The target is an addiction module antitoxin from Pseudomonadota, possibly a single domain of it.

Target sequence: MLVEWRPEARADLWSILNYITDQNPMAAERLNQTIEAATTALPQHPYLYRFGQVSGTREMVVHPNYVVVYRVTDRIEIVNVLHARQQYP

Starting nanobody, numbered sequentially along the chain: EVQLVESGGGLVQAGGSLRLSCAASGSISRIIDKRWYRQAPGKQRELVASIFNNGITIYVDSVKGRFTISRDNAENTLYLQMNSLKPEDTAVYYCWDLYDADDFTDYWGQGTQVTVSS

The two are predicted to dock like this:
């Protein structure tokens, strides 16, 4: 089962990491590593995390302030990476 | 606080071009990310393109090579140059800003209609 990132999810991640890097480069690198590890592990446990607010999605909390939204089809599709204060959907 | 106003939409024939603008006003803080989204009737709103504060851009595959996102360095204005327009580009186009405010705050524009006739 492959993990595929939507362009929007890539943009989300870039925005979050750029924001954190300006303030704390070490925290940005730790978050990036955490998200990479968590998303890479999703195929092993695709249904472990709660249902998302959008039908057909699930939400994986990777940090108190950050959530990965994903969908399970024939692959893992990373839909969004959200800060807890952002509006969603 | 921040208001985003899109302009430049309209009716154009397939193969034509349009340039969208998004003017930001109000309590402007440090921008992190600016985006264009679009929503066709009966469909979910989708990303079109992003431009980050360092100038890096991301495009969805359906618009690569045809659309160009850019911003004015004096800032407050985001652009989308749309070339080789197709009927499937017909949608309401929205701009979206993400600011490095204390709250990591995002704002949406009200949208501008783009209609591409065959």
């Amino acid at each position: 089962m492959l993990v595929e990132w939507r362009p929007e999810a890539r943009a989300d991640l870039w925005s979050i990491l750029n924001y954190i890097t300006d303030q704390n480069p070490m925290a940005a690198e730790r978050l990036n590593q955490t998200i990479e590890a968590a998303t890479t592990a999703l195929p092993q446990h695709p249904y472990l995390y709660r249902f998302g607010q959008v039908s057909g999605t699930r939400e994986m909390v990777v940090h108190p302030n950050y959530v990965v939204v994903y969908r399970v089809t024939d692959r893992i599709e990373i839909v969004n990476v959200l800060h807890a204060r952002q509006q969603y959907p | 606080e921040v208001q985003l106003v899109e302009s430049g939409g309209g009716l154009v024939q397939a193969g034509g071009s349009l340039r969208l603008s998004c003017a930001a006003s109000g309590s402007i803080s440090r921008i992190i990310d600016k985006r264009w989204y679009r929503q066709a009737p009966g469909k979910q709103r989708e990303l079109v393109a992003s431009i980050f504060n360092n100038g890096i851009t991301i495009y969805v595959d359906s618009v690569k090579g045809r659309f160009t996102i850019s911003r004015d360095n004096a800032e407050n204005t985001l652009y989308l140059q749309m070339n080789s327009l197709k009927p499937e580009d017909t949608a309401v186009y929205y701009c979206w800003d993400l600011y490095d405010a204390d709250d990591f705050t995002d704002y949406w524009g009200q949208g501008t209609q783009v209609t591409v006739s065959s």

All structures and outcomes here come from computation, and no affinity has been measured.

Trial 1 puts asparagine in place of Ser50, in the binder's CDR2, and predicted affinity increases. Both side chains only graze the target's Ala11, so the local contact does not explain the gain. Elsewhere, the binder's Phe104 now packs against the target's Ser15. This variant becomes the baseline.

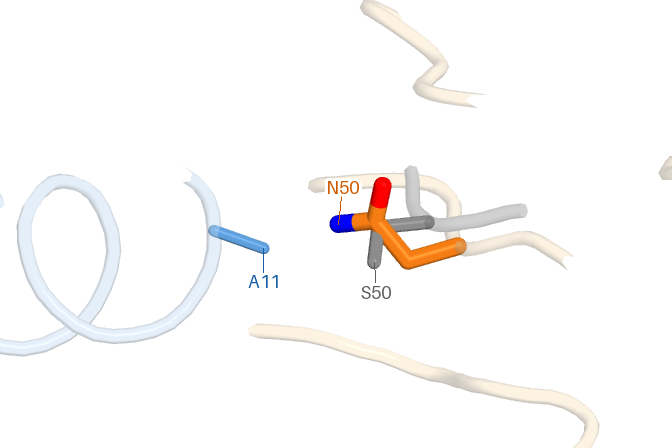
Asparagine in place of Ser50 beside Ala11, with the old side chain gray, the new one orange and the target's residues blue. The close-ups each come from a single predicted structure, whose polar contacts are dashed; the description keeps to bonds found in a majority of the models.

Trial 2 places phenylalanine in place of Leu98, in CDR3, and the design ranks far lower. The leucine brushes the target's Ser15, while the variant has no reliable bound pose. The larger ring may be hard to accommodate in this version of the loop. Leu98 stays.

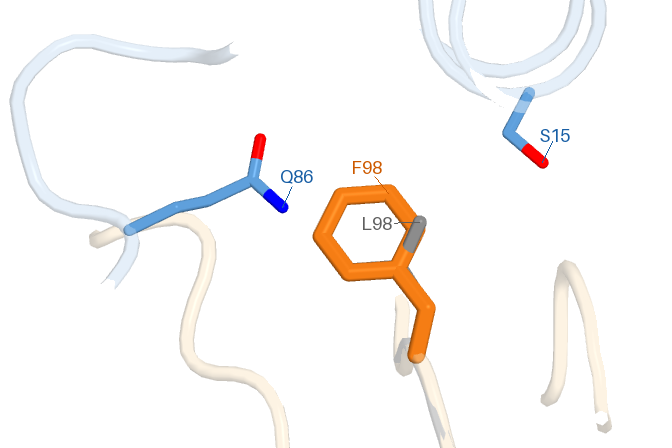
Phenylalanine in place of Leu98, with the target's Ser15 and Gln86.

In trial 3, arginine in place of Ile32 in CDR1 is expected to hurt. Isoleucine packs on the target's helix at Ser15 and Tyr19. Arginine keeps the Tyr19 contact, hydrogen-bonds to the backbone of Asn18 and forms a salt bridge with Asp22. However, the binder's Arg30 loses its own bridge to Asp22, so the new pairing seems only to replace an existing one, at the cost of packing on Ser15. The mutation is dropped.

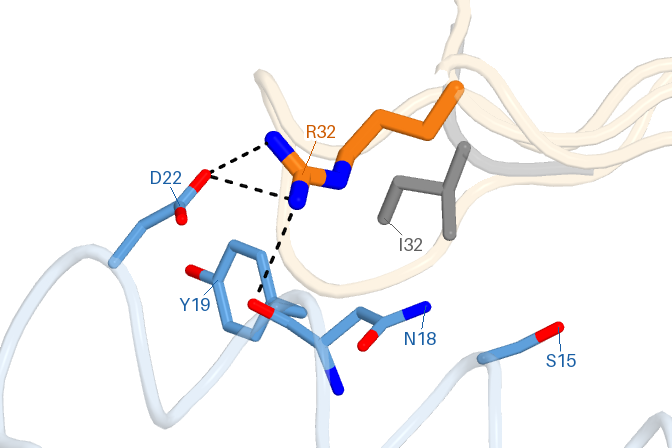
Arginine in place of Ile32, with the target's Ser15, Asn18, Tyr19 and Asp22.

With phenylalanine in place of Trp96 at the base of CDR3, trial 4 is predicted to bind much more weakly. A slight touch on the target's Gln86 disappears, as does the packing of the binder's Phe104 on the target's Ser15. These are small losses for so large a drop, and the bigger ring may also support the loop. The baseline is unchanged.

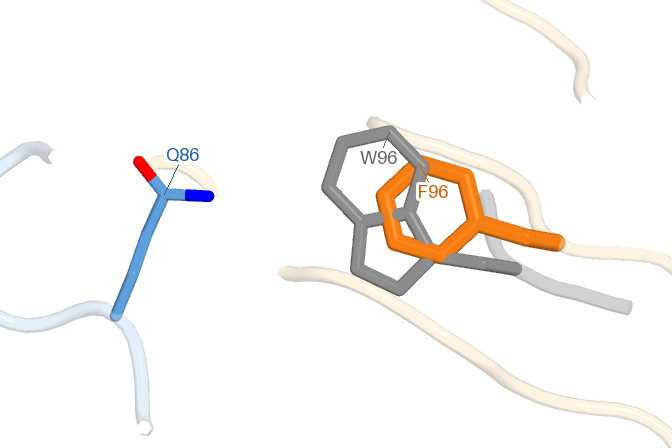
Phenylalanine in place of Trp96, with the target's Gln86.

Trial 5 combines leucine in place of Thr105 with phenylalanine in place of Asp106, both in CDR3, and ranks higher. Position 105 has no lasting target contact either way. Asp106 packs on the target's Gln86 and hydrogen-bonds to the Gln87 backbone, whereas the phenylalanine lies against Arg85 and Gln86, whose long side chains offer surface for a ring.

Farther away, the binder's Ile32 gains packing on the target's Asn18, and the binder's Arg35 gains a hydrogen bond to the target's Ala11 backbone. The binder's Asp100 and Phe104 lose contact with the target's Tyr19 and Ser15, respectively. The trial cannot divide the credit between the mutations, and both enter the baseline.

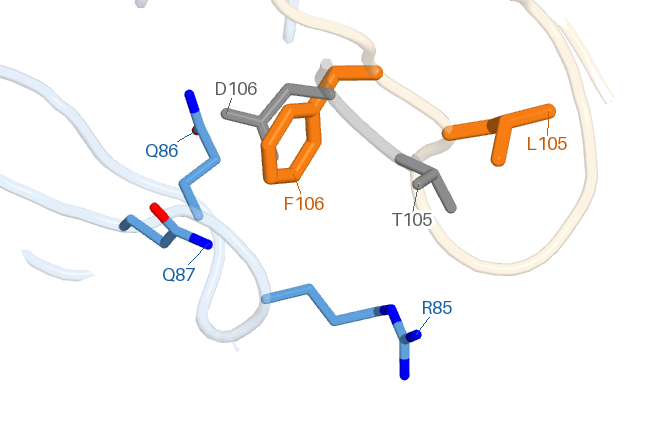
Leucine in place of Thr105 and phenylalanine in place of Asp106, with the target's Arg85, Gln86 and Gln87.

Trial 6 tries leucine in place of Tyr99 in CDR3, and predicted affinity decreases sharply. The tyrosine only skims the target's Tyr19, and leucine makes no persistent contact. In CDR1, Ile32 loses the target's Asn18 and Arg35 loses its hold on Ala11, which suggests that the tyrosine helps to seat the binder as a whole. Tyr99 is kept.

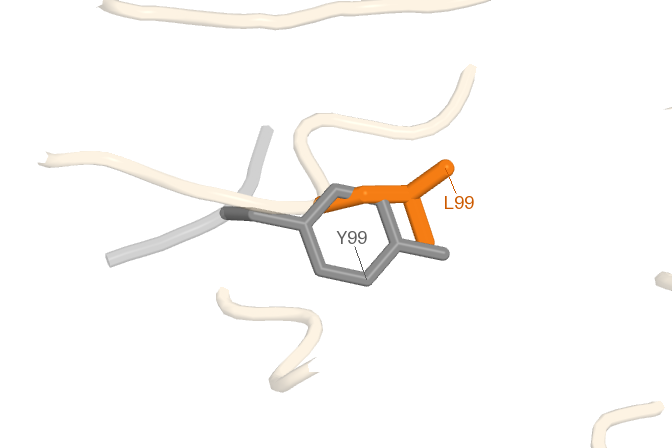
Leucine in place of Tyr99, with no target residue near enough to draw.

Tryptophan in place of Phe52 and serine in place of Ile58, both in CDR2, make up trial 7, which ranks far lower. In the baseline, Phe52 rests on the target's Ala11 and Trp14, and Ile58 on Pro7, Arg10 and Ala11. The variant cannot be placed with confidence. Crowding by tryptophan or loss of the isoleucine's nonpolar surface could be responsible, and neither mutation is retained.

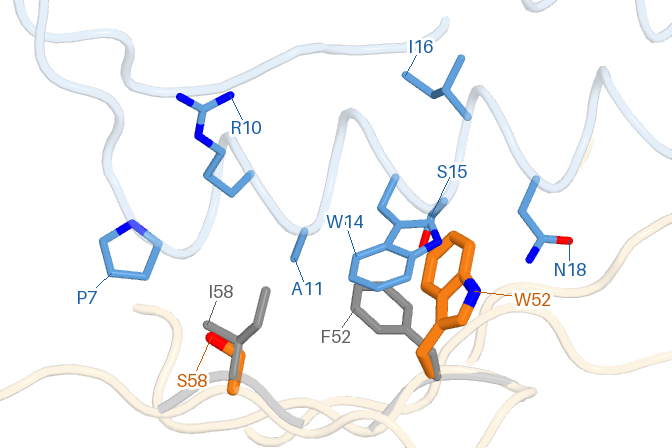
Tryptophan in place of Phe52 and serine in place of Ile58, laid onto the baseline pose near the target's Pro7, Arg10, Ala11 and Trp14.

In trial 8, valine in place of Tyr99 is expected to hurt considerably. The light contact with the target's Tyr19 goes, and the binder's Ile32, Arg35 and Asp103 lose interactions with the target's Asn18, Ala11 and Arg85, respectively. New packing of the binder's Phe52 on the target's Ser15 does not compensate. Like leucine, valine seems a poor substitute for the ring, and the baseline stands.

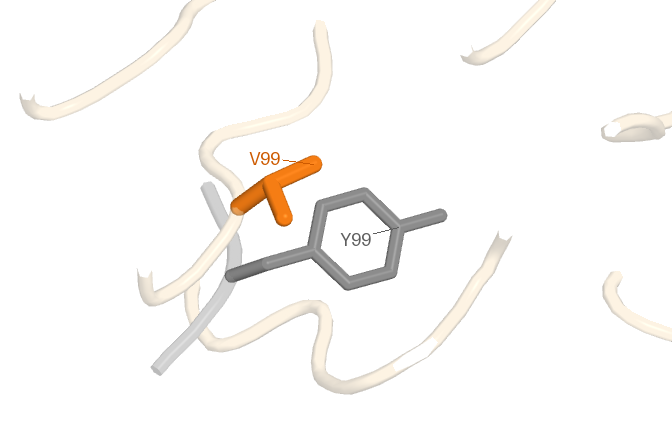
Valine in place of Tyr99, with no target residue within drawing range.

Trial 9 has serine in place of Asp100 in CDR3 and is predicted to bind far more weakly. The aspartate sits near the target's Asp22, a like charge, and serine removes that pairing while packing on Tyr19. Yet the binder's Ile32 and Arg35 lose their contacts with the target's Asn18 and Ala11. The aspartate may shape the loop in a way that outweighs any repulsion, and it stays.

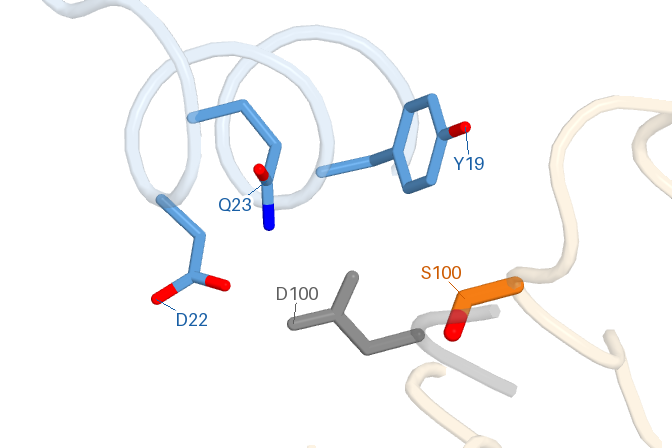
Serine in place of Asp100, with the target's Tyr19, Asp22 and Gln23.

For trial 10, with aspartate in place of Arg35 in CDR1 and threonine in place of Phe52, predicted affinity decreases steeply. No dependable pose emerges. Arg35 contacts the target's Ala11 and forms a salt bridge with Asp12, which an aspartate would tend to repel. Threonine also offers much less surface to the target's Ala11 and Trp14. Either change could account for the result, and both are discarded.

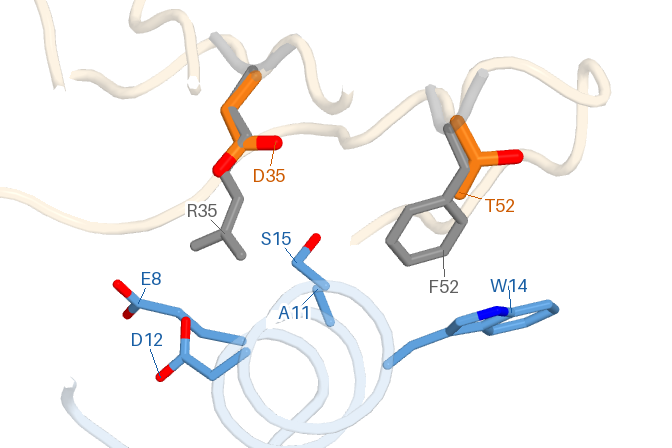
Aspartate in place of Arg35 and threonine in place of Phe52, laid onto the baseline pose near the target's Ala11, Asp12 and Trp14.

Trial 11, threonine in place of Phe104 in CDR3, ranks much lower. The phenylalanine packs among the target's Ile16, Tyr19, His83 and Gln86, spanning helix, strand and loop, and its backbone hydrogen-bonds to Tyr19. With threonine the pose is uncertain. A small polar side chain probably cannot fill this site, so the ring appears to be an anchor. It remains in the baseline.

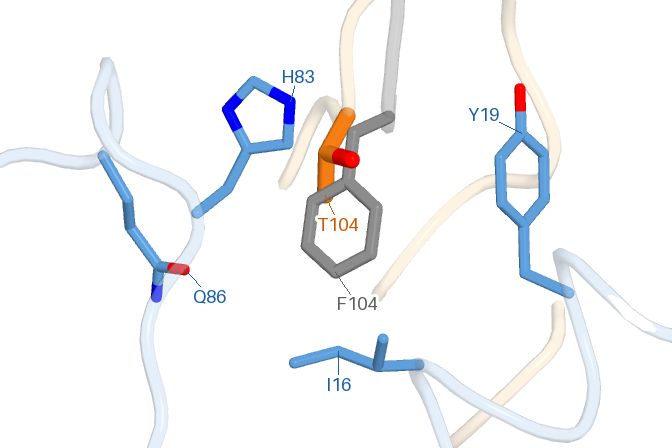
Threonine in place of Phe104, with the target's Ile16, Tyr19, His83 and Gln86.

Glutamine in place of Tyr99, in trial 12, is predicted to weaken binding greatly. It makes no stable target contact, and the binder's Ile32 and Arg35 again lose the target's Asn18 and Ala11. Polar and aliphatic replacements fare alike, pointing to a structural role for the tyrosine ring, which is kept.

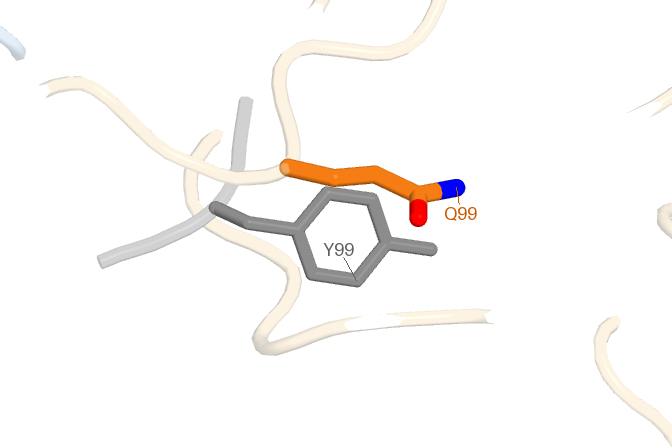
Glutamine in place of Tyr99, with no target residue close enough to show.

Trial 13 sets leucine in place of Phe106, and predicted affinity decreases markedly. The ring's packing on the target's Arg85 and Gln86 gives way to glancing contact with Gln86 and Gln87. CDR1 also loses interactions with the target's Ala11, Ser15 and Asn18, despite some new packing by the binder's Phe52 and Asp100. Hydrophobicity alone seems insufficient here, and Phe106 stays.

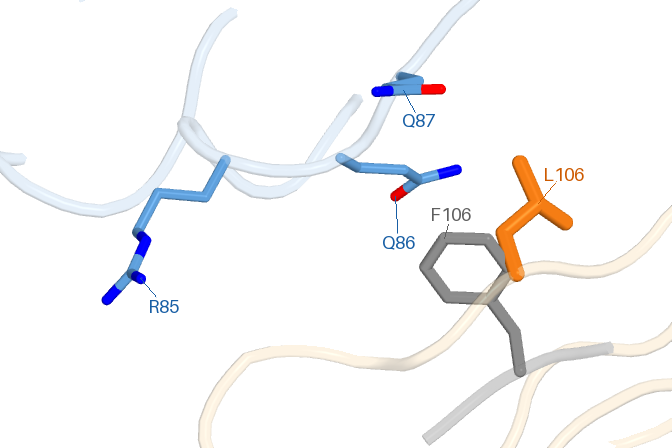
Leucine in place of Phe106, with the target's Arg85, Gln86 and Gln87.

In trial 14, glutamate in place of Asp100 ranks far below the baseline. The longer side chain packs on the target's Tyr19, but the binder's Phe104 loses its backbone hydrogen bond to that residue, and CDR1 contacts with the target's Asn18 and Ala11 suffer again. Since keeping the charge and removing it both rank lower, the aspartate's particular geometry may be what counts. The mutation is not adopted.

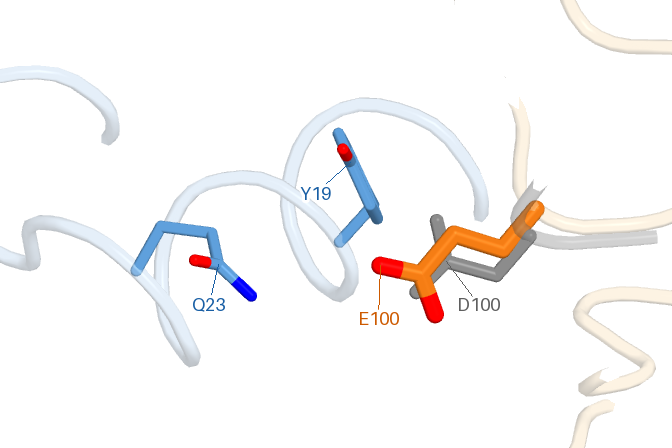
Glutamate in place of Asp100, with the old binder laid onto the new pose beside the target's Tyr19 and Gln23.

Trial 15 returns to phenylalanine in place of Leu98, and the design is predicted to bind more tightly. Where leucine grazes the target's Ser15, the ring packs on both Ser15 and Tyr19. The binder's Phe52 also gains Ser15, and its Asp103 hydrogen-bonds to Tyr19. In exchange, the backbones of the binder's Ala101 and Phe104 lose hydrogen bonds to Tyr19, and its Arg35 loses the bond to the target's Ala11.

The same mutation ranks far lower in trial 2, and the backgrounds differ only by the binder's Leu105 and Phe106. One or both may allow CDR3 to accommodate the ring. This variant becomes the baseline.

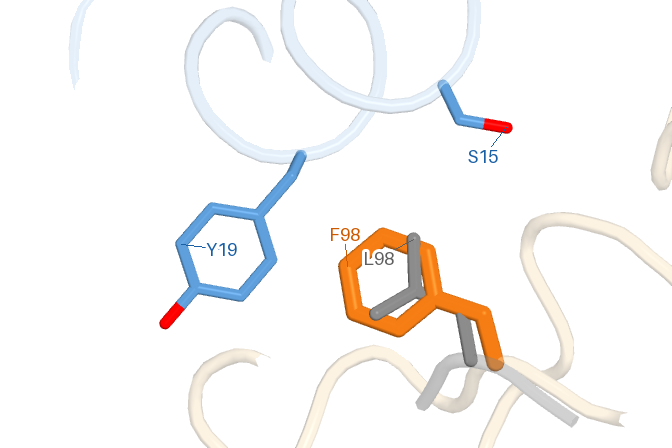
Phenylalanine in place of Leu98, with the target's Ser15 and Tyr19.

With asparagine in place of Phe106, trial 16 shows a large decrease in predicted affinity. Packing on the target's Gln86 fades to faint contact with Gln86 and Gln87. The binder's Arg35 no longer packs on the target's Ala11, and its Asp103 loses the bond to Tyr19. As with leucine, the smaller side chain seems unable to match a flat ring against this loop. Phe106 is retained.

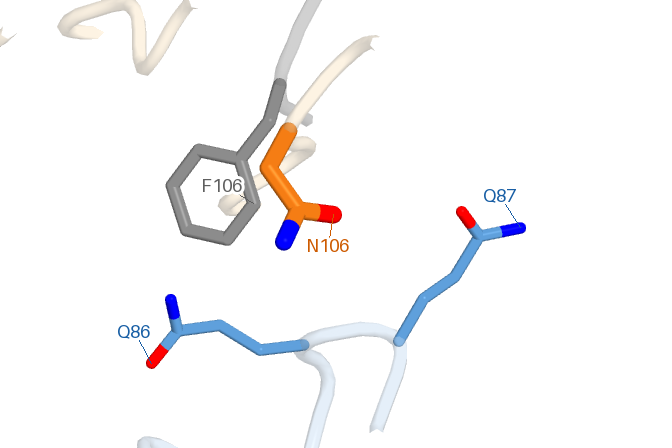
Asparagine in place of Phe106, with the target's Gln86 and Gln87.

Trial 17 pairs leucine in place of Arg35 with arginine in place of Phe52, a combination expected to hurt badly. The prediction settles on no convincing pose. Leucine cannot form the salt bridge with the target's Asp12, and a flexible, charged arginine replaces the ring that covers Ala11, Trp14 and Ser15. The two effects cannot be separated, and the baseline holds.

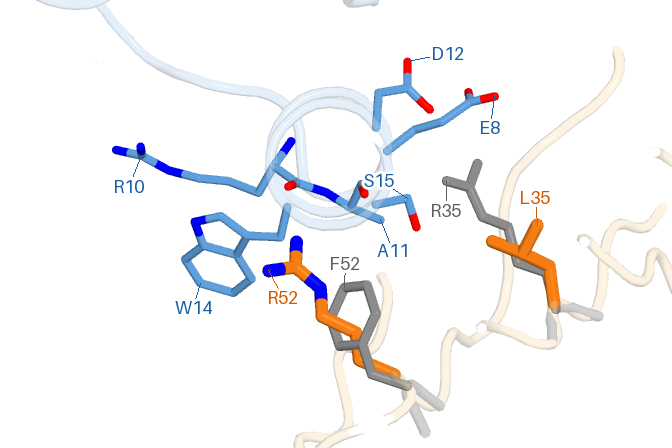
Leucine in place of Arg35 and arginine in place of Phe52, laid onto the baseline pose near the target's Ala11, Asp12, Trp14 and Ser15.

Leucine in place of Arg35 appears again in trial 18, now with proline in place of Phe106, and the design ranks far lower. Again the pose is unreliable. The pair removes both the charge that meets the target's Asp12 and the ring that rests on Gln86, and proline may also distort the CDR3 backbone. Neither can be blamed alone, and neither is carried forward.

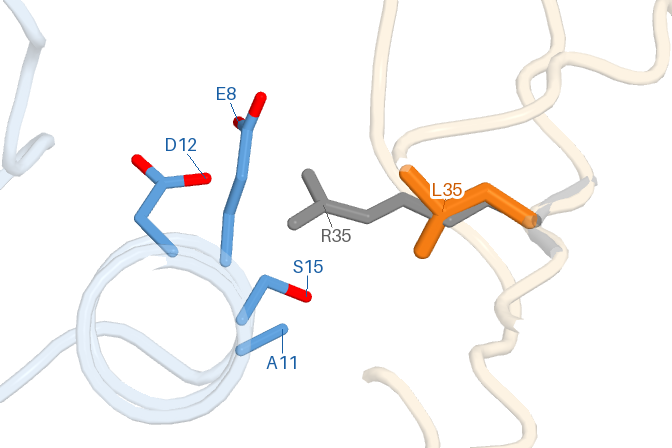
Leucine in place of Arg35, laid onto the baseline pose near the target's Glu8, Ala11, Asp12 and Ser15.

Trial 19 introduces aspartate in place of Asn53 in CDR2, and predicted affinity decreases substantially. Both residues only brush the target's Asn18. The binder's Phe52 loses the target's Ser15, and the hydrogen bond to the target's Tyr19 comes from the binder's Ala101 backbone instead of Asp103. These shifts do not clearly explain the drop, though added negative charge may be unwelcome near an acidic helix. Asn53 stays.

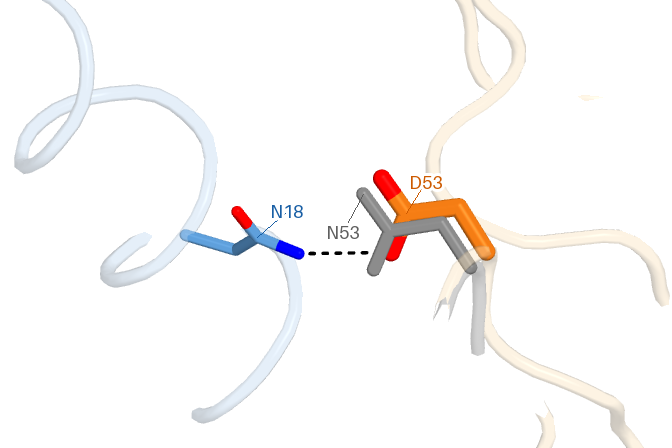
Aspartate in place of Asn53, with the target's Asn18.

The best design is the baseline from trial 15, carrying Asn50, Phe98, Leu105 and Phe106. It ranks far higher than the start, and its interface is predicted with confidence.

Final sequence: EVQLVESGGGLVQAGGSLRLSCAASGSISRIIDKRWYRQAPGKQRELVANIFNNGITIYVDSVKGRFTISRDNAENTLYLQMNSLKPEDTAVYYCWDFYDADDFLFYWGQGTQVTVSS

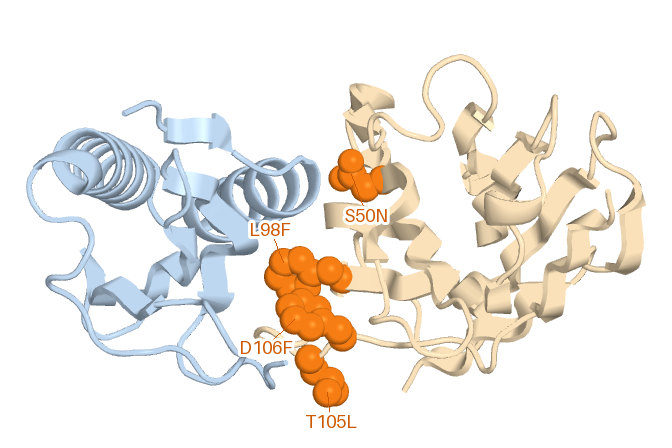
The whole final complex, with the target pale blue, the binder pale orange and side chains that differ from the start as orange spheres.

The predictions favor a binder that covers the target's helix from Pro7 to Asp22 and reaches across to His83, Arg85 and Gln86. Aromatic rings in CDR3 carry much of this interface: Phe104 against the target's Ile16, Tyr19 and His83, Phe106 against Gln86, and Phe98 against Ser15 and Tyr19, the last favored only with Leu105 and Phe106 present. Along the helix, the binder's Ile32, Phe52 and Ile58 supply nonpolar packing, joined by framework Leu47 and Val60 at the target's Pro7.

The modelled polar contacts pair the binder's Arg35 and Arg30 with the target's Asp12 and Asp22, and its Asp103 with Arg85. The binder's Tyr37 and Asp33 hydrogen-bond to the target's Glu8 and Ser15. The binder's Arg35, Phe52 and Ile58 change only in paired mutations, so their individual importance is inferred.

The predictions disfavor shrinking the rings at binder positions 104 and 106, adding an arginine at 32 that competes for the target's Asp22, and placing an acid at 53. They also favor keeping the binder's Trp96, Tyr99 and Asp100, which make little direct contact but may hold CDR3 in the shape this target needs.